Student: How does a binder hold on to a surface where acidic side chains sit among greasy ones?

Tutor: It has to cover the greasy parts without stranding a charge away from water or a polar partner. That is the problem at this site on killer suppression protein HigA, from Hyphomicrobiales.

Student: The target sequence is: MELAFETFELRSICERRRAATAAIGQAAARELEQRLADLVASDDVEMLSTLFPGEILDRTPTERSIRLQAGYDIIFCASHVKTPKLPCGATDWANVSRIRITGIEPVHG

The starting binder, a nanobody, is: DVQLVESGGGLVQPGGSLRLSCAASESIFGLKALAWYRQGPGEQRELVAVILSGGTIGYADSVKGRFTISRDNAKNMVYLLMSNLRPEDTAVYYCNRSEKGPWGQGTQVTVSS

This is the structural model for those sequences.
């Protein structure tokens, strides 16, 4: 898949080990790096859901997250020129091959 | 333009083992994902196992602990070692890099007593 980033800060955190470590700690930074590599290597989000059952979570009809064991959610949406949609208007994730990272948030619970 | 050809299927008794092979017509070095799918009688094709270029491996819950996927980039081969086979594993098995196709002919695995 192709990745984009909502902000320059998010891109820095996702692309630079030191920025990730400063923002979310060493354990979460290592996990983030691995999951981003898996996203790039996967054809779509549904393949990744099979690899990591329970880690890909629905947030809204247009957003999903990847839950890191280190206690962060990586939030993303589809980033196509014309986003694939189901009849109900929700994102058709089986046909999404481009995503934009929109946030990294600590898990509260 | 990579073609993938499946082989190694056959008839086996419950509890038996088979190793499936997937031969690529060209180098698979640049492929990000390689996977095994299966389609049983009257069923939709399902993902069985996947290996990503970064080394991450995943399995469908129905085969975890019984099947092992591997790849050999030097030989342009992908393998599926199947152990402790059950009648429910009876299907045509396909090797592909995407569930959207194109699909080869596959290799038939039949598990029957």
């Amino acid at each position: 898949m192709e990745l984009a980033f909502e902000t320059f800060e998010l891109r820095s955190i996702c692309e630079r080990r030191r920025a990730a470590t400063a923002a979310i700690g060493q354990a979460a930074a290592r996990e983030l790096e691995q999951r981003l590599a898996d996203l790039v290597a996967s054809d779509d989000v549904e393949m990744l859901s099979t690899l990591f059952p329970g880690e890909i979570l629905d947030r809204t009809p247009t957003e999903r997250s990847i839950r890191l064991q280190a206690g962060y959610d990586i939030i993303f949406c589809a980033s196509h020129v014309k986003t694939p949609k189901l009849p109900c208007g929700a994102t058709d994730w089986a046909n999404v091959s481009r995503i934009r990272i929109t946030g990294i948030e600590p898990v509260h619970g | 333009d990579v073609q993938l050809v499946e082989s190694g299927g056959g008839l086996v008794q419950p509890g038996g083992s088979l190793r499936l092979s997937c031969a690529a017509s060209e180098s698979i070095f640049g492929l990000k994902a390689l996977a095994w799918y299966r389609q049983g009688p009257g069923e939709q094709r399902e993902l069985v196992a996947v290996i990503l270029s970064g080394g991450t491996i995943g399995y469908a819950d129905s085969v975890k602990g019984r099947f092992t996927i591997s790849r050999d980039n030097a030989k342009n081969m992908v393998y599926l070692l199947m152990s402790n086979l059950r009648p429910e594993d009876t299907a045509v098995y396909y090797c592909n890099r995407s569930e959207k196709g194109p699909w080869g002919q596959g290799t038939q695995v039949t598990v029957s007593s």

Tutor: Numbering runs sequentially along each chain, with no antibody scheme. Every structure, and every gain, loss or tie, is a computed estimate rather than a measurement. Each candidate is made from the incumbent, the best design so far, and compared with it.

Student: What happens with K to L at position 32, in CDR1, plus S to R at position 98, in CDR3?

Tutor: The pair is predicted to weaken binding. Neither the starting design nor this candidate settles reliably on the target, so there are no trustworthy contacts to explain why.

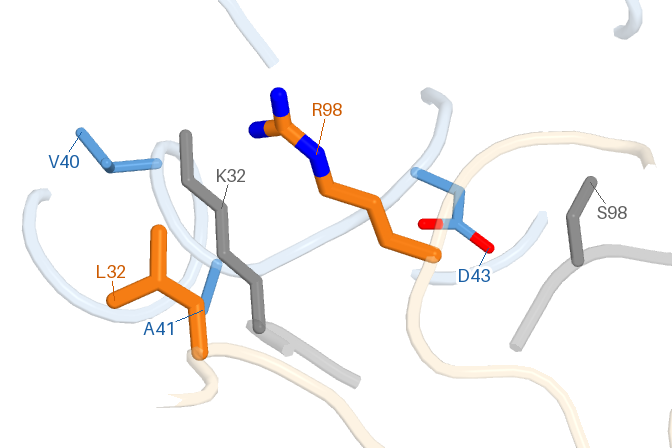
The swaps at binder positions 32 and 98 near target V40, A41 and D43, with old side chains gray, new ones orange and target residues blue. The close-ups each come from a single predicted structure, whose polar contacts are dashed; the text counts only contacts that most of the models share.

Student: And V to E at position 50 with T to S at position 56, both in CDR2?

Tutor: That candidate comes out behind in the prediction. It adds a charge and removes a methyl group, but with its placement uncertain, neither swap can be blamed.

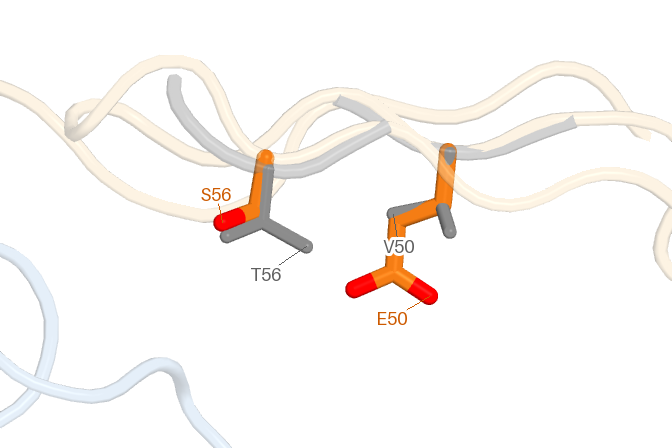
The swaps at binder positions 50 and 56, with the old binder overlaid on the new pose and no target residue close enough to draw.

Student: What about T to I at position 56 alone?

Tutor: It is inferior by the score. A hydroxyl gives way to hydrocarbon, and the binder still finds no dependable position.

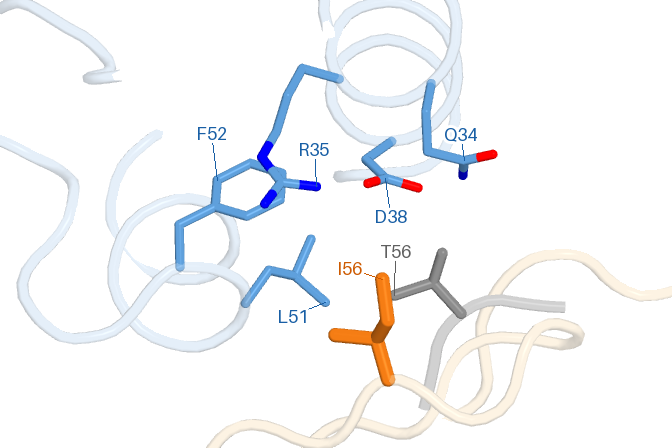
T to I at binder position 56, with target Q34, R35, D38, L51 and F52.

Student: L to G at position 52, in CDR2?

Tutor: This is expected to be a weaker binder. Glycine removes a greasy side chain and loosens the backbone, though the model is too uncertain to show whether either matters.

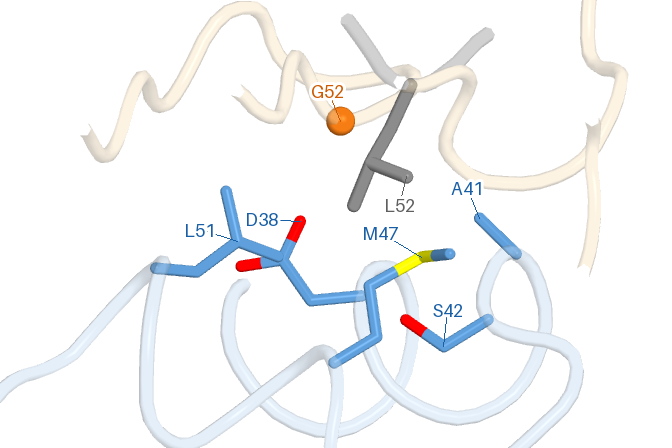
L to G at binder position 52, with target D38, A41, S42, M47 and L51.

Student: How does K to L at position 100, in CDR3, fare?

Tutor: It falls behind in the prediction. Trading the positive charge for a hydrophobic group yields no credible docking.

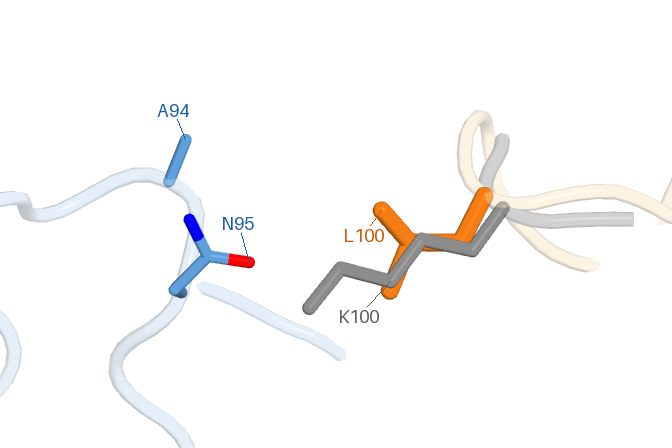
K to L at binder position 100, with target A94 and N95.

Student: And K to P at position 100?

Tutor: Proline is also predicted to weaken binding. Both replacements remove a positive charge, which might matter near an acidic surface, but no reliable contacts support that guess.

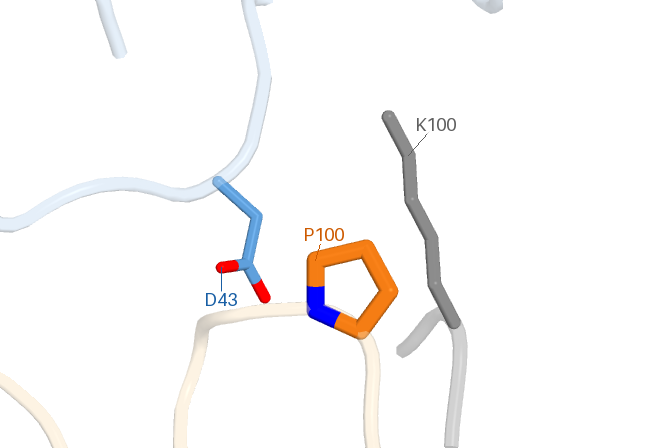
K to P at binder position 100, with target D43 and the old binder overlaid on the new pose.

Student: What does S to D at position 98 do?

Tutor: By the score, it is inferior. The placement stays unresolved, leaving the result unexplained. The starting design remains the incumbent.

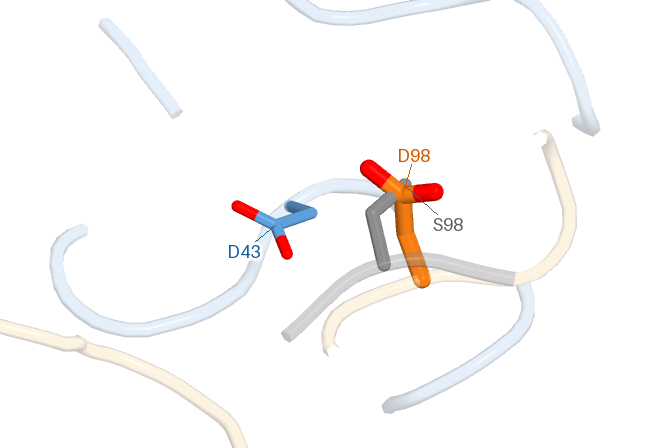
S to D at binder position 98, with target D43.

Student: What about F to S at position 29, in CDR1, with E to R at position 99, in CDR3?

Tutor: Together they are predicted to strengthen binding greatly, and the candidate becomes the incumbent. The binder now has a well-defined placement, in which its S29 makes no lasting contact and its R99 grazes target D43. Turning a negative charge positive beside an acidic loop plausibly helps, but losing the phenylalanine could matter too, so the credit stays shared.

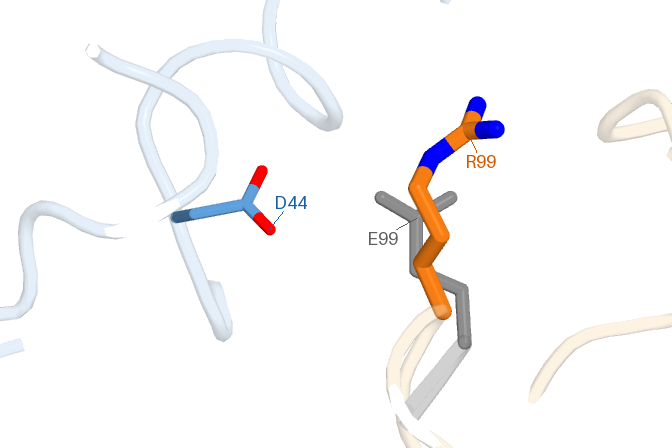
E to R at binder position 99, with target D44.

Student: On that background, how about K to L at position 32 with T to I at position 56?

Tutor: The combination comes out behind in the prediction. Binder position 32 rests against target A41 either way. Binder T56 lies against target D38 and hydrogen-bonds to it, whereas isoleucine leans on target F52 instead. Losing the polar partnership may be the cost, though two things change at once.

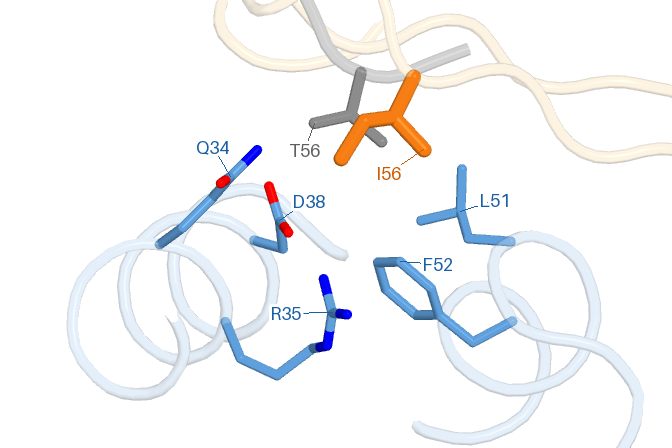
T to I at binder position 56, with target Q34, R35, D38, L51 and F52.

Student: And T to R at position 56?

Tutor: Predicted binding is about unchanged, so the incumbent stays. In place of the threonine's hydrogen bond, arginine forms salt bridges with target D38 and E55 and lies against target Q34 and F52. Nearby packing shifts too, with binder L52 moving from target L51 to F52. But the arginine also approaches the target's positive R35, and that repulsion may cancel the gains.

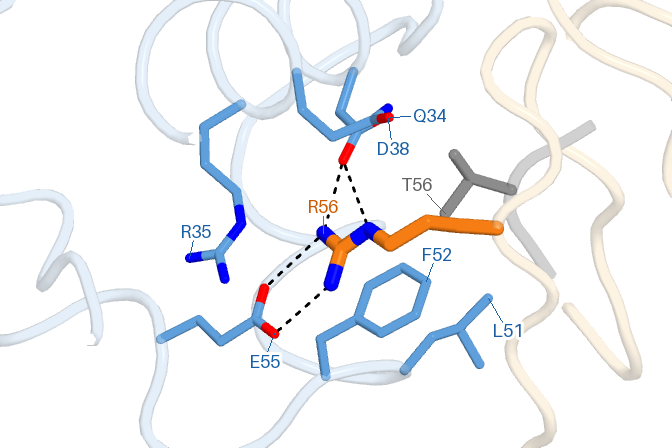
T to R at binder position 56, with target Q34, R35, D38, L51, F52 and E55.

Student: What about I to L at position 28 with L to S at position 31, both in CDR1?

Tutor: The prediction is essentially a tie, and neither swap is kept. Neither position touches the target consistently before or after, which fits the indifference.

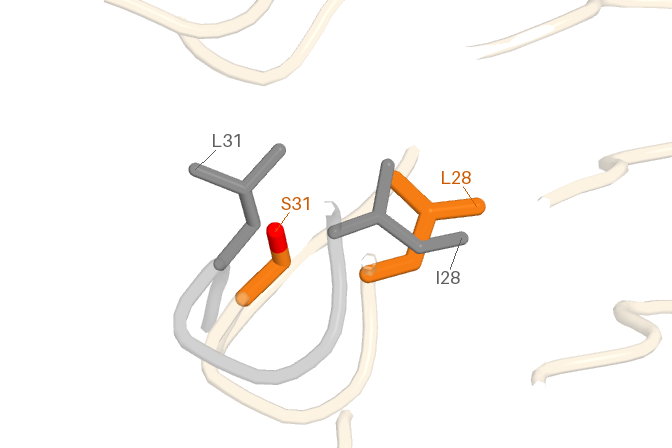
The swaps at binder positions 28 and 31, with no target residue close enough to draw.

Student: And K to L at position 32 by itself?

Tutor: It is about level by the score and is not carried forward. Leucine sits against target A41 as lysine does, and binder R99 gains hydrogen bonds to target N95 and the backbone of A94 without evident benefit. This suggests that the isoleucine at binder position 56 accounts for the loss in their pairing.

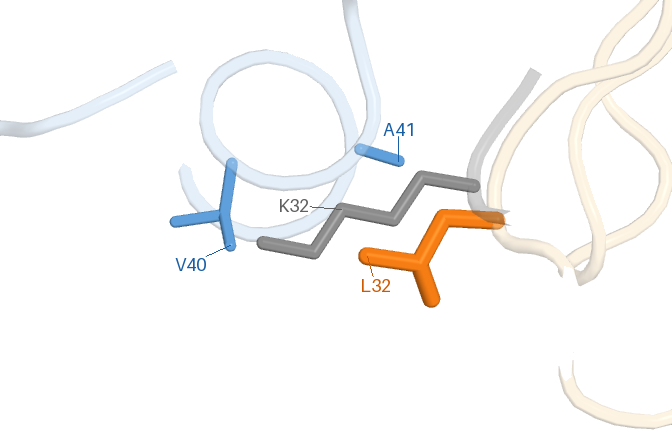
K to L at binder position 32, with target V40 and A41.

Student: How about G to E at position 58, in CDR2, with R to N at position 99?

Tutor: That is expected to be a much weaker binder. In the incumbent, binder G58 brushes target T50 and L51, and binder R99 brushes target D43. With both swaps, the defined placement disappears. Glutamate may crowd a greasy spot, or the arginine's charge may be missed.

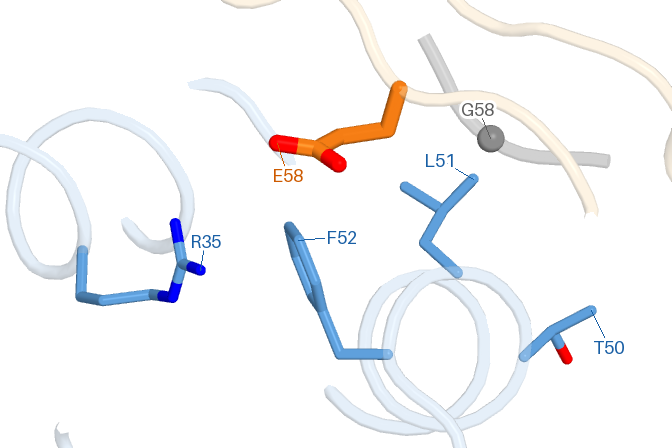
G to E at binder position 58, with target R35, T50, L51 and F52.

Student: L to H at position 52?

Tutor: Histidine is predicted to weaken binding. It keeps the leucine's contacts with target D38, A41 and L51 and even adds a hydrogen bond to D38. Perhaps that bond cannot repay the cost of burying a polar ring against alanine and leucine.

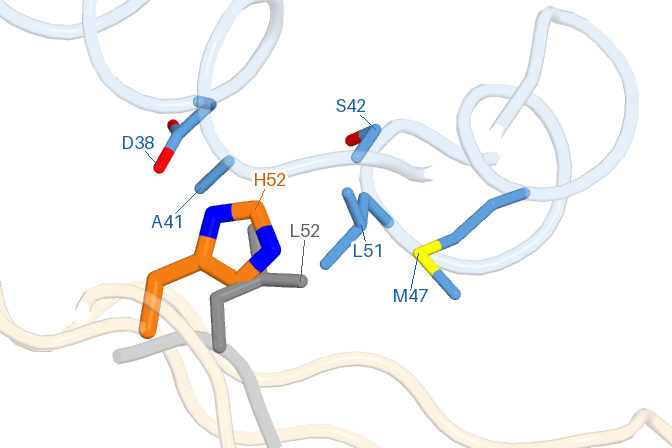
L to H at binder position 52, with target D38, A41, S42, M47 and L51.

Student: What does I to N at position 57, in CDR2, do?

Tutor: It comes out far ahead in the prediction and becomes the incumbent. Both side chains merely skim target L51, so local contacts don't explain the gain. Elsewhere, binder S98 gains a hydrogen bond to target D43 and framework residue L47 meets target E46, while binder T56 lets go of target D38. The binder may be reseating itself, and that D38 bond is evidently dispensable in this arrangement.

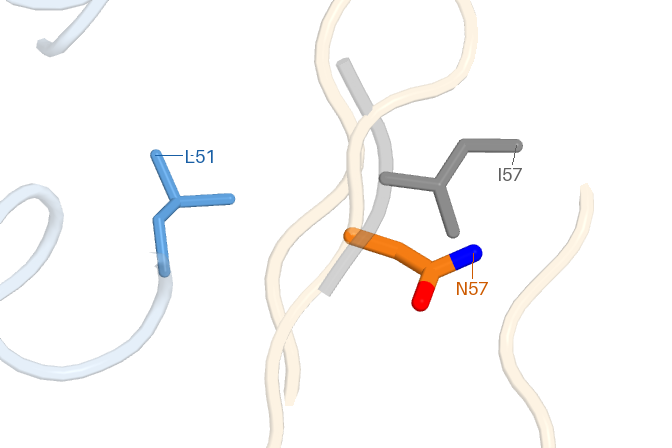
I to N at binder position 57, with target L51.

Student: And V to T at position 50?

Tutor: It is far inferior by the score. The binder's valine nestles against target M47, T50 and L51. Threonine keeps the M47 and L51 contacts and hydrogen-bonds to target T50. Binder Y59 also gains a backbone bond to that residue, and binder A33 settles against target M47. Since the two side chains are similar in shape, the likely penalty is a hydroxyl buried in a greasy patch.

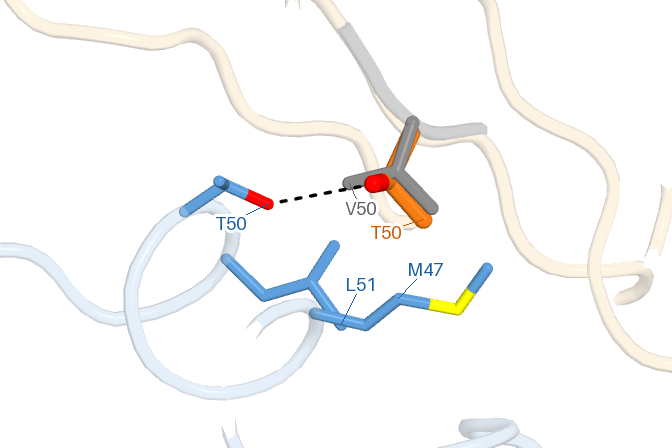
V to T at binder position 50, with target M47, T50 and L51.

Student: What about A to M at position 35, at the end of CDR1?

Tutor: The swap is predicted to weaken binding sharply. Alanine only just reaches target M47, while methionine presses against it. Binder T56 regains its bond to target D38, and binder R99 pairs with target D44. However, three contacts go: binder L47 with target E46, binder V50 with target T50, and binder S98 with target D43. The extra bulk seems to lever the binder out of position.

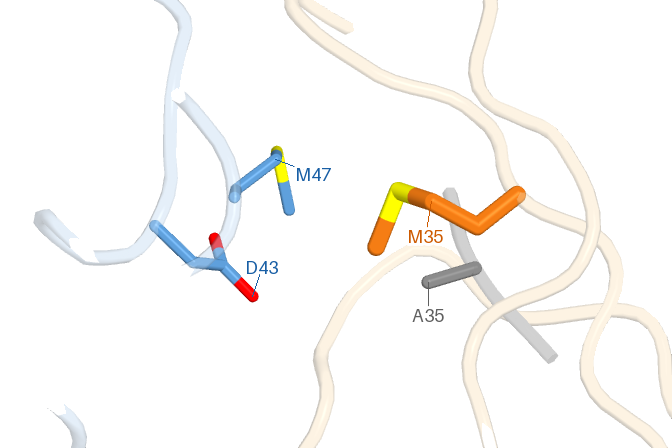
A to M at binder position 35, with target D43 and M47.

Student: And A to Y at position 33, in CDR1, with R to N at position 99?

Tutor: This candidate lands far behind in the prediction. Binder A33 lightly touches target A41 and M47, whereas tyrosine lies against target D43 and M47 and hydrogen-bonds to D43. The incumbent's R99 forms a salt bridge with target E46 and rests on target A94, while asparagine instead hydrogen-bonds to target D43 and D44. The same contacts vanish as with the methionine. Crowding, the lost salt bridge or both could be responsible.

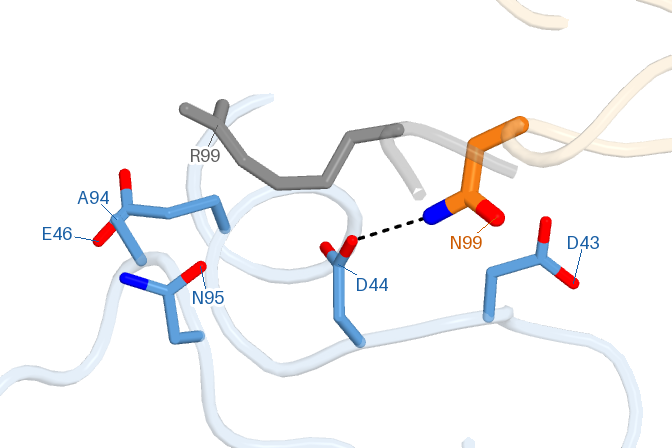
R to N at binder position 99, with target D43, D44, E46, A94 and N95.

Student: How does L to K at position 31 fare?

Tutor: It is expected to be a stronger binder and becomes the incumbent. Leucine has no lasting contact, and lysine only grazes target A41. Binder A33 gains a backbone-to-backbone hydrogen bond with target A41, while binder K32 and L52 move off that residue. The benefit may therefore be indirect, through how the loop sits.

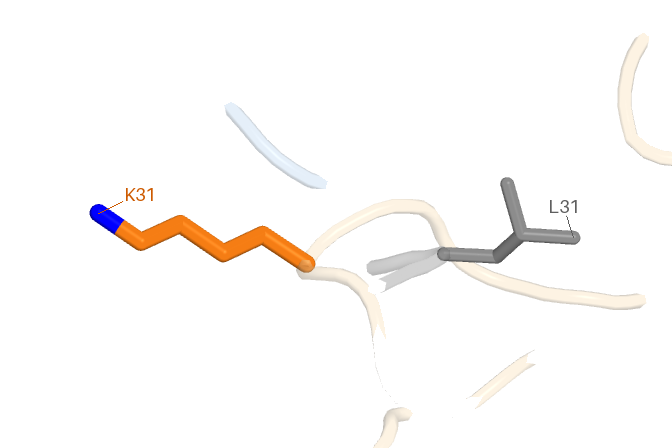
L to K at binder position 31, with the old binder overlaid on the new pose and no target residue close enough to draw.

Student: Which design is best overall?

Tutor: That one, which is far superior to the start by the score and has a confidently modelled interface. It carries F to S at position 29, L to K at position 31, I to N at position 57 and E to R at position 99.

Its sequence is: DVQLVESGGGLVQPGGSLRLSCAASESISGKKALAWYRQGPGEQRELVAVILSGGTNGYADSVKGRFTISRDNAKNMVYLLMSNLRPEDTAVYYCNRSRKGPWGQGTQVTVSS

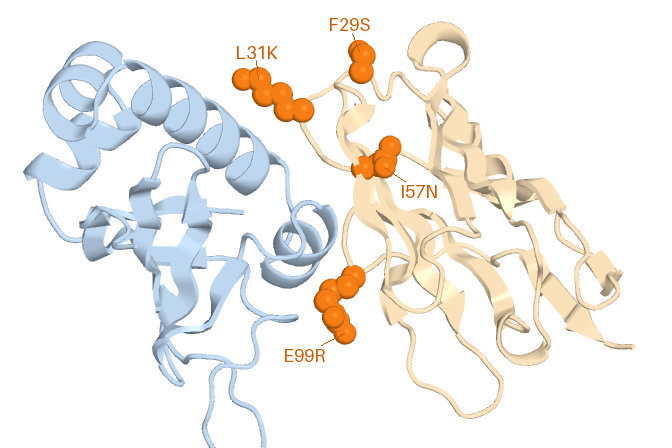
The final complex, with the target pale blue, the binder pale orange and the side chains that differ from the start as orange spheres.

Student: So what does this target want from a binder?

Tutor: The predictions favor a hydrophobic center with polar partners around it. Binder L47, V50 and L52 together cover target M47, T50 and L51, while binder T56 rests on target F52. At the acidic edge, the small hydroxyl of binder S98 bonds to target D43 and the positive R99 pairs with target E46, although no swap tests that arginine alone.

They also favor a small side chain at binder position 35, and probably at 33, whose backbone bonds to target A41. Lysine at 31 and asparagine at 57 are preferred despite little direct contact.

The predictions argue against polar groups at binder positions 50 and 52, bulk at 35 and isoleucine at 56, and less certainly against glutamate at 58 or giving up the positive charge at 99. An extra hydrogen bond is no reason to expect stronger binding if it disturbs the greasy center.